# Side-chain replacements in a minibinder against a SpoIIAA-like protein

The surface covered on this SpoIIAA-like protein from Flavobacteriaceae had two parts: an extended loop with backbone available for hydrogen bonding, and a neighboring helical face where leucines and a phenylalanine lay among charged side chains.

Target sequence: MSKRYDLGFAVVEIREDYLKNTISEGFLVMPKHNKLLLEFVTKYFKDTPFVYISNRINTYSVDPTVYHRTTKIDTLAGIAVVSKNHRQKKLTELESKFFEKELEYFSKIDEALEWKNKILKKE

Starting binder, 89 residues: RTATITRKSKHKLKVLFDDGFILYLEVFRKDGLYVAKLYGEGTPKLSFPVKTKKELHEKAEIYVEKMREFGYEVIMEDNILKELANSVN

Predicted complex (target, then binder):
Amino acid sequence: MSKRYDLGFAVVEIREDYLKNTISEGFLVMPKHNKLLLEFVTKYFKDTPFVYISNRINTYSVDPTVYHRTTKIDTLAGIAVVSKNHRQKKLTELESKFFEKELEYFSKIDEALEWKNKILKKE
Amino acid sequence: RTATITRKSKHKLKVLFDDGFILYLEVFRKDGLYVAKLYGEGTPKLSFPVKTKKELHEKAEIYVEKMREFGYEVIMEDNILKELANSVN
């Protein structure tokens, strides 16, 4: 069963093996907002491998230092960046150098879900 | 694989990759802070807010270093990043 949380600045959806996060238009994501993500990880994925899906339908800003803490989440297998804007691919390449786990760009959510199953070793 | 950095405007550089993709490196001042942004047209923006122009220059250098870490040879004029960081009031 899925869980959905509206934080005002973001909508977080929790599924069995992934967390999908949609950040609001124009918001600046700082380390303090990443702390809320850690609370969801502790509650739902403490011992369960999962993928984080960044659903980028809005233009927002992020302080890249948030990636340092996110990299340290042991159950996080990778980050999928989903955007219909193909220019996102190049930015994601550079973001991957702030993040030491798997980070990959997809134009469609279904592709990200297929990749999730691959890196979590599921059918 | 190359990334060529040229001046787009007073506060903005264009980063042209050899496959035709473009990112922008932009600096500005907001609320007493300096900000270095990296973004593509219509994408979310990476944003480093810092207190000094020296730090602003350092963050611009970090964006370029990530390009090198990914495997790009970066082609740019000497001091272009320092001049960018010094361009804000």

All structures and binding outcomes here came from calculation, not experiment.

In the starting model, binder K45 and S47 paired with the target backbone at Y60 and V62. Binder L23, L38, L46, F48, I62 and M67 covered the hydrophobic patch of target P64, L91, L94 and F98, while binder F17, D19, F21 and Y72 surrounded target K90. Each variant was made from, and compared with, the best design so far, called the reference.

## 1. K45->A

Replacing the binder's loop lysine with alanine gave a predicted gain, and this variant became the reference. Backbone hydrogen bonds to target Y60 and V62 survived, and the alanine rested against target S61. Binder S47 added a hydrogen bond to that serine, and binder P49 reached target M30. The smaller side chain may have let the chains settle together.

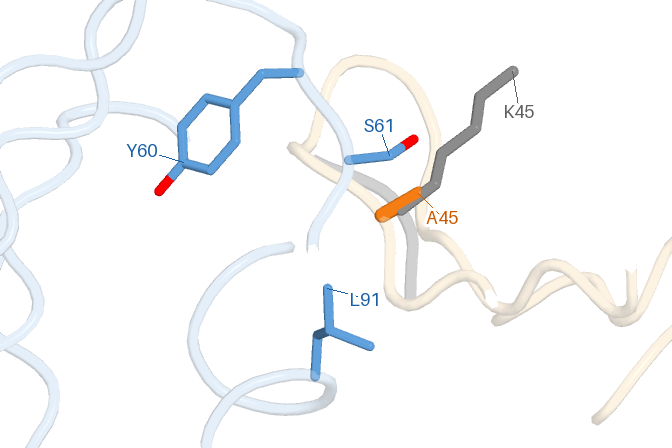
K45->A, with the old side chain gray, the new one orange, and target Y60, S61 and L91 blue. The close-ups each come from a single predicted structure, whose polar contacts are dashed; the text counts only contacts that most of the models share.

## 2. F17->L

Leucine in place of F17 on strand 2 was strongly disfavored by the calculation. The ring had lain against target K90, which leucine only grazed, and binder L23 lost its contacts with target K90 and L91. A broad aromatic face probably supported the lysine's aliphatic stem better.

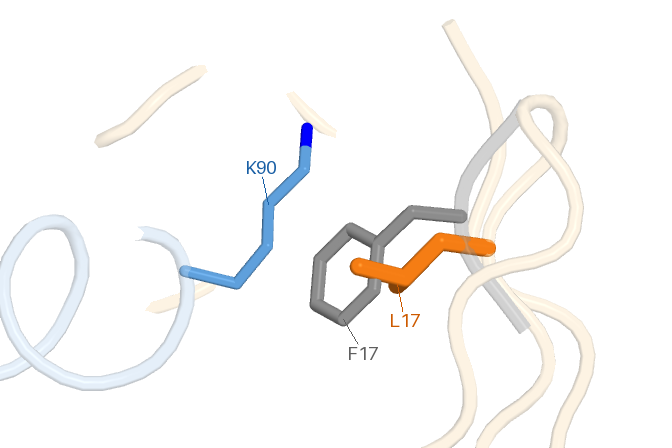
F17->L beside target K90.

## 3. S47->A

S47->A, on strand 5, left the ranking essentially unchanged and was not kept. The hydrogen bond to target S61 disappeared while backbone pairing with target V62 remained, suggesting that the hydroxyl contributed little.

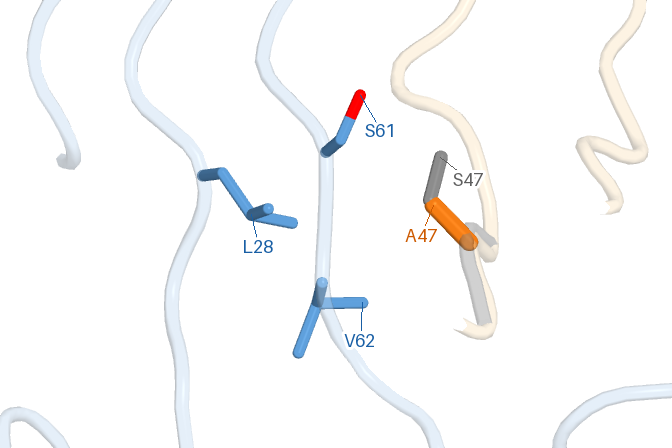
S47->A with target L28, S61 and V62.

## 4. F21->T/F70->A

Replacing these phenylalanines on strand 3 and helix 1 ranked better, and both changes entered the reference. Binder T21 kept contact with target R87 and K90 but not H86, while binder A70 still met target E93 and K97. Binder Y72 now leaned on target E93, and binder L23 left target K90. Reduced crowding was a plausible cause, though neither replacement could be credited alone.

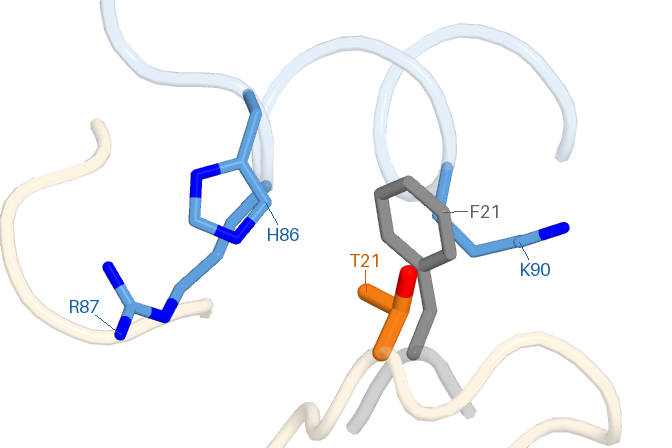
F21->T near target H86, R87 and K90.

## 5. F48->Y

Adding a hydroxyl to F48 on strand 5 made no appreciable predicted difference, so the reference stood. Tyrosine stayed against target P64 but lost target F98, a contact that was apparently dispensable for this residue.

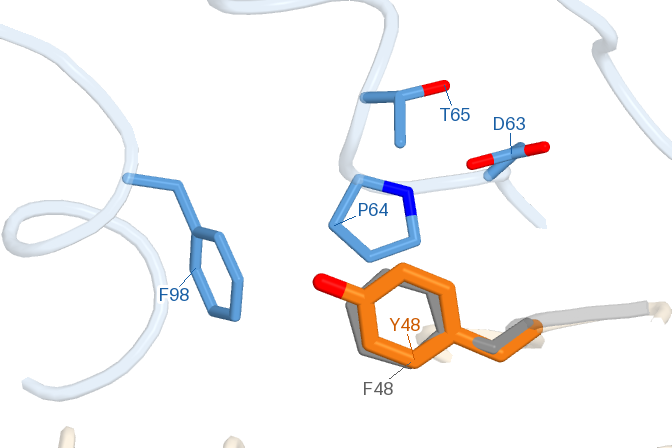
F48->Y with target D63, P64, T65 and F98.

## 6. R1->Y

With tyrosine at the binder's N terminus, the variant ranked level with the reference and was set aside. Arginine had formed a salt bridge with target E93 while sitting near the positive target K90; tyrosine made no lasting contact. The lost attraction and repulsion may have roughly canceled.

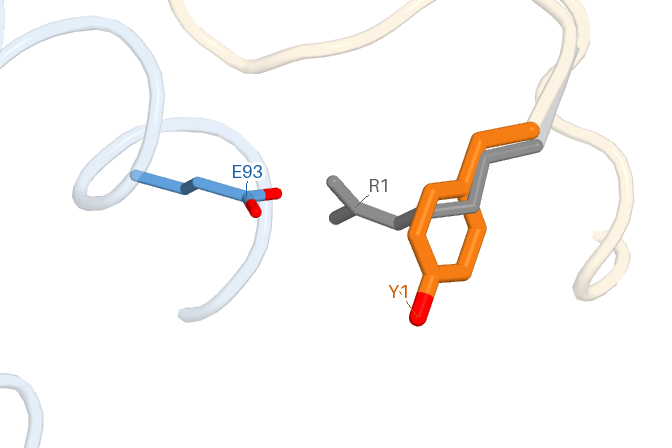
R1->Y and target E93.

## 7. A45->L/K66->R

Leucine in the loop together with arginine in helix 1 produced a large predicted loss. The binder adopted a different pose, in which residue 45 gave up backbone pairing with target Y60 and V62 and lay against target P64 and L91. Binder R66 met target H68 and F98, without the former hydrogen bond to target K97. Losing the pairing was probably costly, but the effects of the replacements could not be separated.

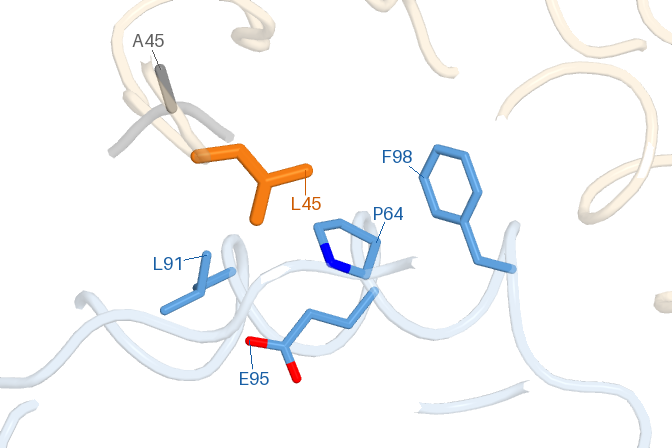
A45->L, with the old binder overlaid on the variant's pose, and target P64, L91, E95 and F98.

## 8. A70->V

The calculation was indifferent to valine at this helix 1 position, and alanine stayed. Valine preserved the contacts with target E93 and K97 and also reached L94, so there seemed to be room for a branched side chain but little reward.

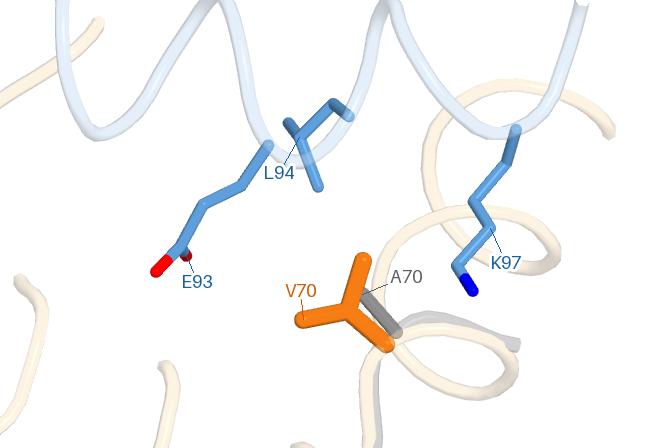
A70->V with target E93, L94 and K97.

## 9. F17->Y

Tyrosine at position 17 ranked about the same as phenylalanine and was not adopted. Its ring still lay along target K90. Binder L23 regained that lysine, and binder L38 and K66 picked up target L94. Set beside the leucine result, this suggested that the aromatic ring was what mattered.

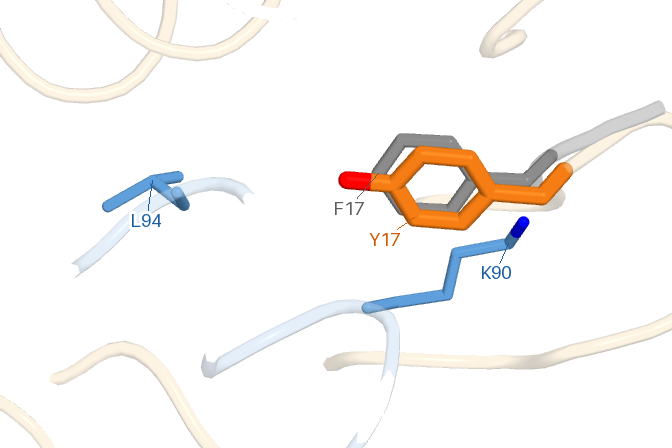
F17->Y with target K90 and L94.

## 10. R1->G

Removing the N-terminal side chain altogether was neutral in the calculation, leaving the reference in place. Again the salt bridge to target E93 and the like-charge approach to target K90 vanished together, consistent with their offsetting each other. Elsewhere, binder Y63 touched target F98.

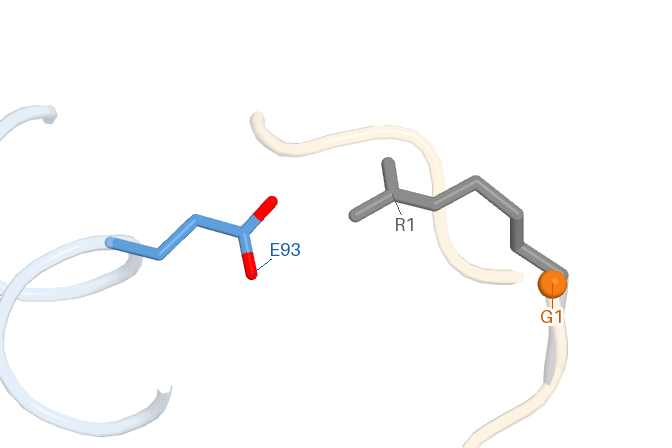
R1->G and target E93.

## 11. E41->D/I62->V

Shortening both loop E41 and helix 1 I62 brought neither a predicted gain nor a loss, and the pair was dropped. Binder D41 kept its backbone hydrogen bond to target N85 and its contact with target R87. The binder's new valine still reached target F98, so the smaller residues appeared to do the same jobs.

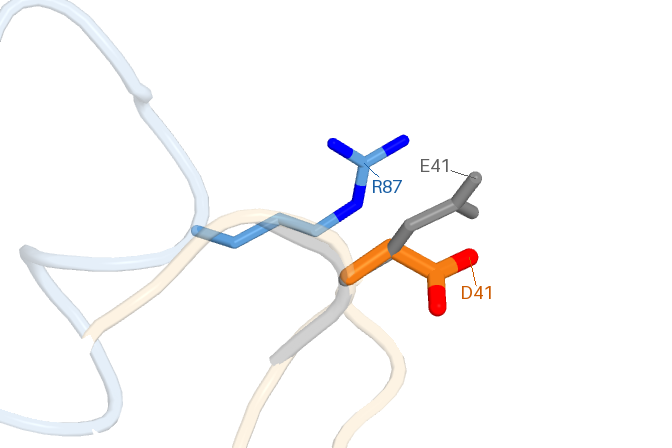
E41->D beside target R87.

## 12. P44->F/S47->V

This pairing of a loop phenylalanine and a strand 5 valine was expected to be a weaker binder. Proline had touched target R56 and Y60; phenylalanine also reached target V62, Q88, L91 and E95. Binder V47 retained its backbone pairing and traded the side-chain hydrogen bond for contact with target L28 and S61, while binder L46 lost target P64. The added bulk may have disturbed the fit, though either replacement could have been responsible.

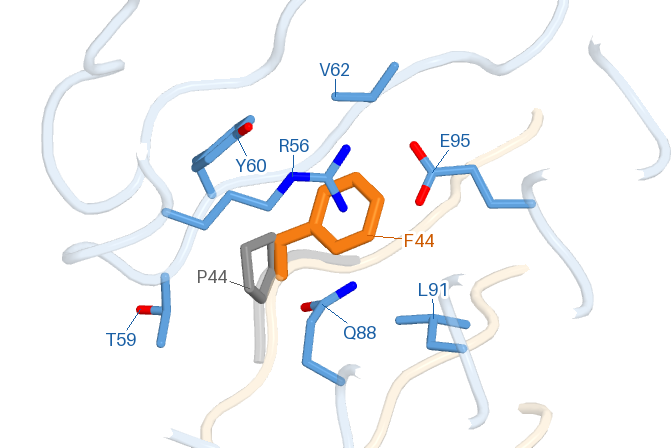
P44->F among target R56, Y60, V62, Q88, L91 and E95.

## 13. P44->V

Valine at position 44 was favored by the calculation and joined the reference. It stayed against target R56 and Y60 and added a backbone hydrogen bond to target Q88. Binder E41 gained a backbone hydrogen bond to target R87, binder F48 reached target T65, and binder P49 left target M30. Proline lacks an amide hydrogen and restricts the backbone, so a compact alternative may have let the loop bond more fully.

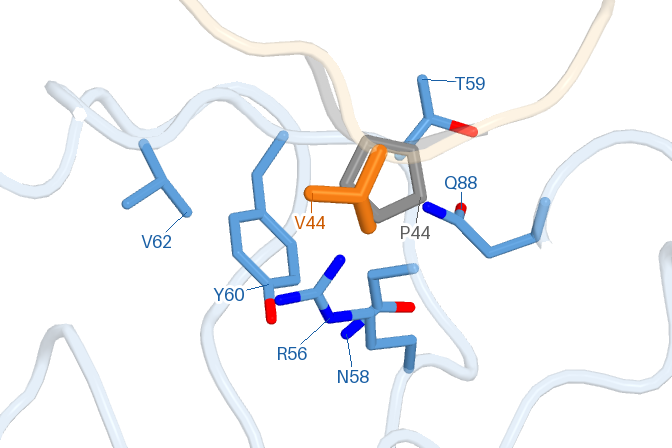
P44->V among target R56, N58, T59, Y60, V62 and Q88.

## 14. L23->W/K66->R

With tryptophan on strand 3 and arginine in helix 1, predicted affinity was lower. Binder L23 had touched target L91, whereas tryptophan spanned target K90, L91 and L94. Binder R66 kept the lysine's interactions and added target L94, but binder Y72 no longer leaned on target E93. These contacts did not clearly explain the loss or assign it to one replacement.

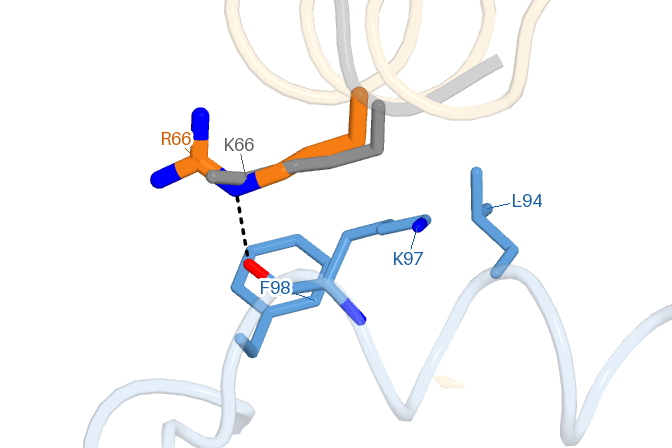
K66->R with target L94, K97 and F98.

## 15. T43->N

Asparagine at loop position 43 tied with the reference and was not carried forward. Threonine had rested against target R87 and Q88, while asparagine hydrogen-bonded to target R56, N58, Y60, S83 and Q88. Binder E41 exchanged its backbone bond to target R87 for a salt bridge, and binder G42 lost its bond to target N85. Those losses, and the cost of stripping water from polar groups, may have offset the new bonds.

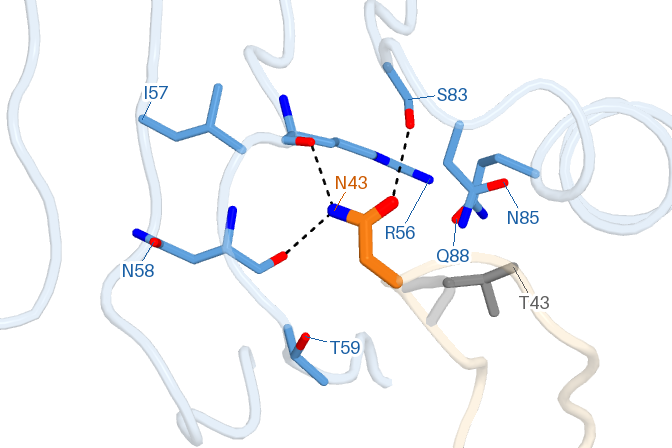
T43->N among target R56, N58, S83, N85 and Q88.

## 16. F48->Y

Repeated on the reference containing V44, F48->Y again ranked about the same, and phenylalanine stayed. This time the ring kept target P64, T65 and F98, and binder L46 and Y63 also reached target F98. Either aromatic residue seemed to suit the site.

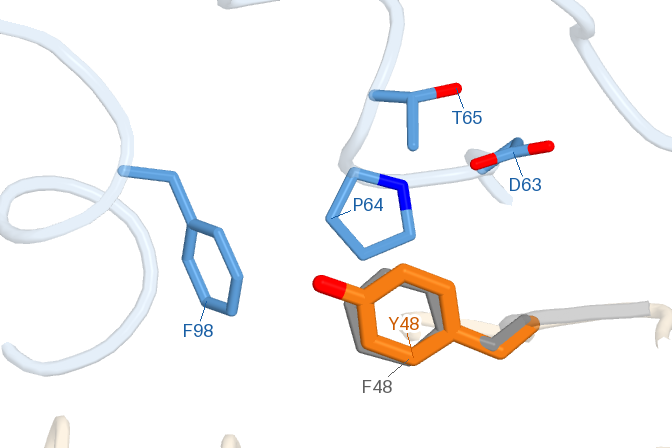
F48->Y beside target D63, P64, T65 and F98.

## 17. Y39->E

Glutamate in place of Y39 on strand 4 left predicted affinity much as it was, and the reference was retained. Both residues only brushed target L91, which probably explained why so large a chemical change went unnoticed.

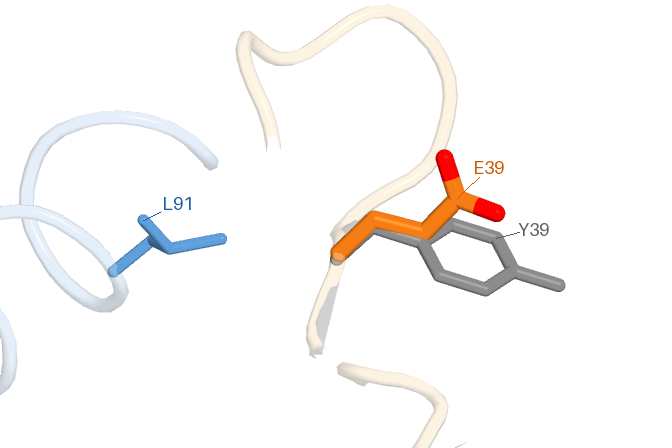
Y39->E and target L91.

## 18. D19->A

The loop replacement D19->A had no clear effect on the ranking and was not kept. Alanine gave up the salt bridge with target K90 and formed nothing persistent in its place. Such ion pairs compete with water, and this one may have offered little net benefit.

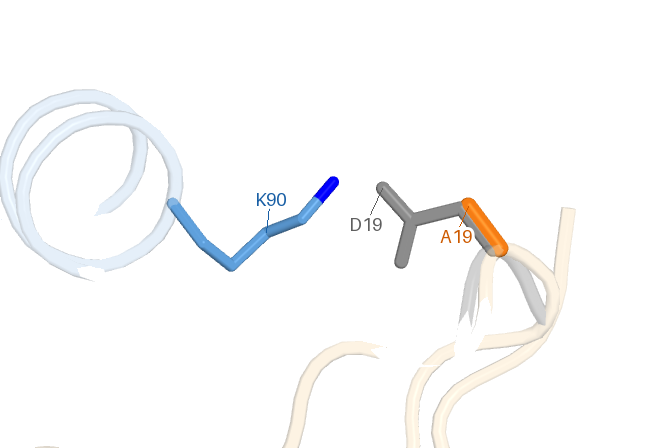
D19->A and target K90.

## 19. K66->D

Reversing the charge at helix 1 position 66 ranked far worse. Lysine had lain along target K97 and F98 and hydrogen-bonded to the K97 backbone; aspartate bonded to target H68 instead. Binder E69 and A70 also lost target K97, and binder E41 lost its backbone bond to target R87. A short carboxylate presumably could replace neither the lysine's long aliphatic stem nor its hydrogen-bond donor.

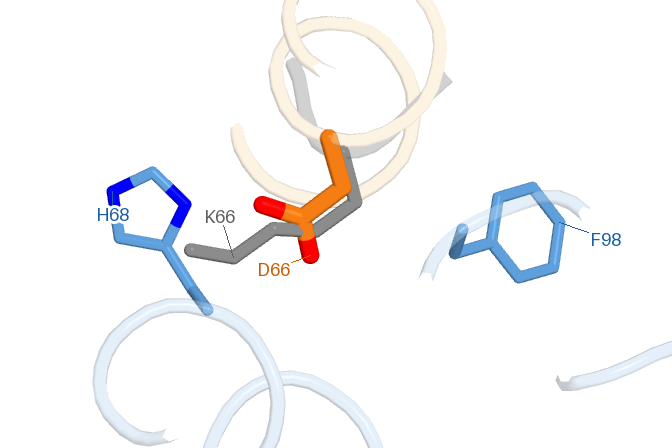
K66->D, with the old binder overlaid on the variant's pose, and target H68 and F98.

## The best design and what the target wants

Variant 13 was the best of the series. It carried K45->A/F21->T/F70->A/P44->V, ranked far better than the start, and had a confidently predicted interface.

Final binder: RTATITRKSKHKLKVLFDDGTILYLEVFRKDGLYVAKLYGEGTVALSFPVKTKKELHEKAEIYVEKMREAGYEVIMEDNILKELANSVN

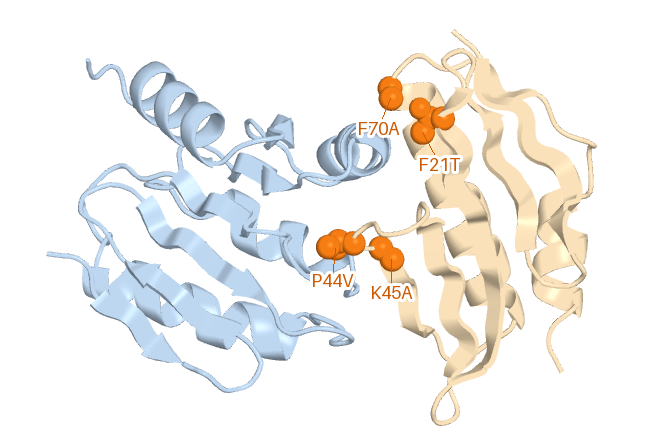
The final complex, with the target pale blue, the binder pale orange, and side chains that differ from the start as orange spheres.

Along the target's loop, the predictions favored backbone pairing from binder positions 45 and 47 to target Y60 and V62, with compact side chains: valine at 44, alanine at 45, and serine or alanine at 47.

On the helical face, they favored an aromatic ring at binder 17 against target K90, and lysine at binder 66 against target K97 and F98. Phenylalanine and tyrosine served equally at binder 48, and smaller residues at binder 21 and 70 were favored as a pair. Binder L23, L38, L46 and M67 covered the hydrophobic patch, although none was tested alone.

The clearest things to avoid were leucine at binder 17 and aspartate at 66. The double replacements that added bulk at 44 and 47, 45 and 66, or 23 and 66 were also disfavored. Salt bridges from binder 1 and 19 were individually dispensable, and additional contacts did not by themselves raise predicted affinity.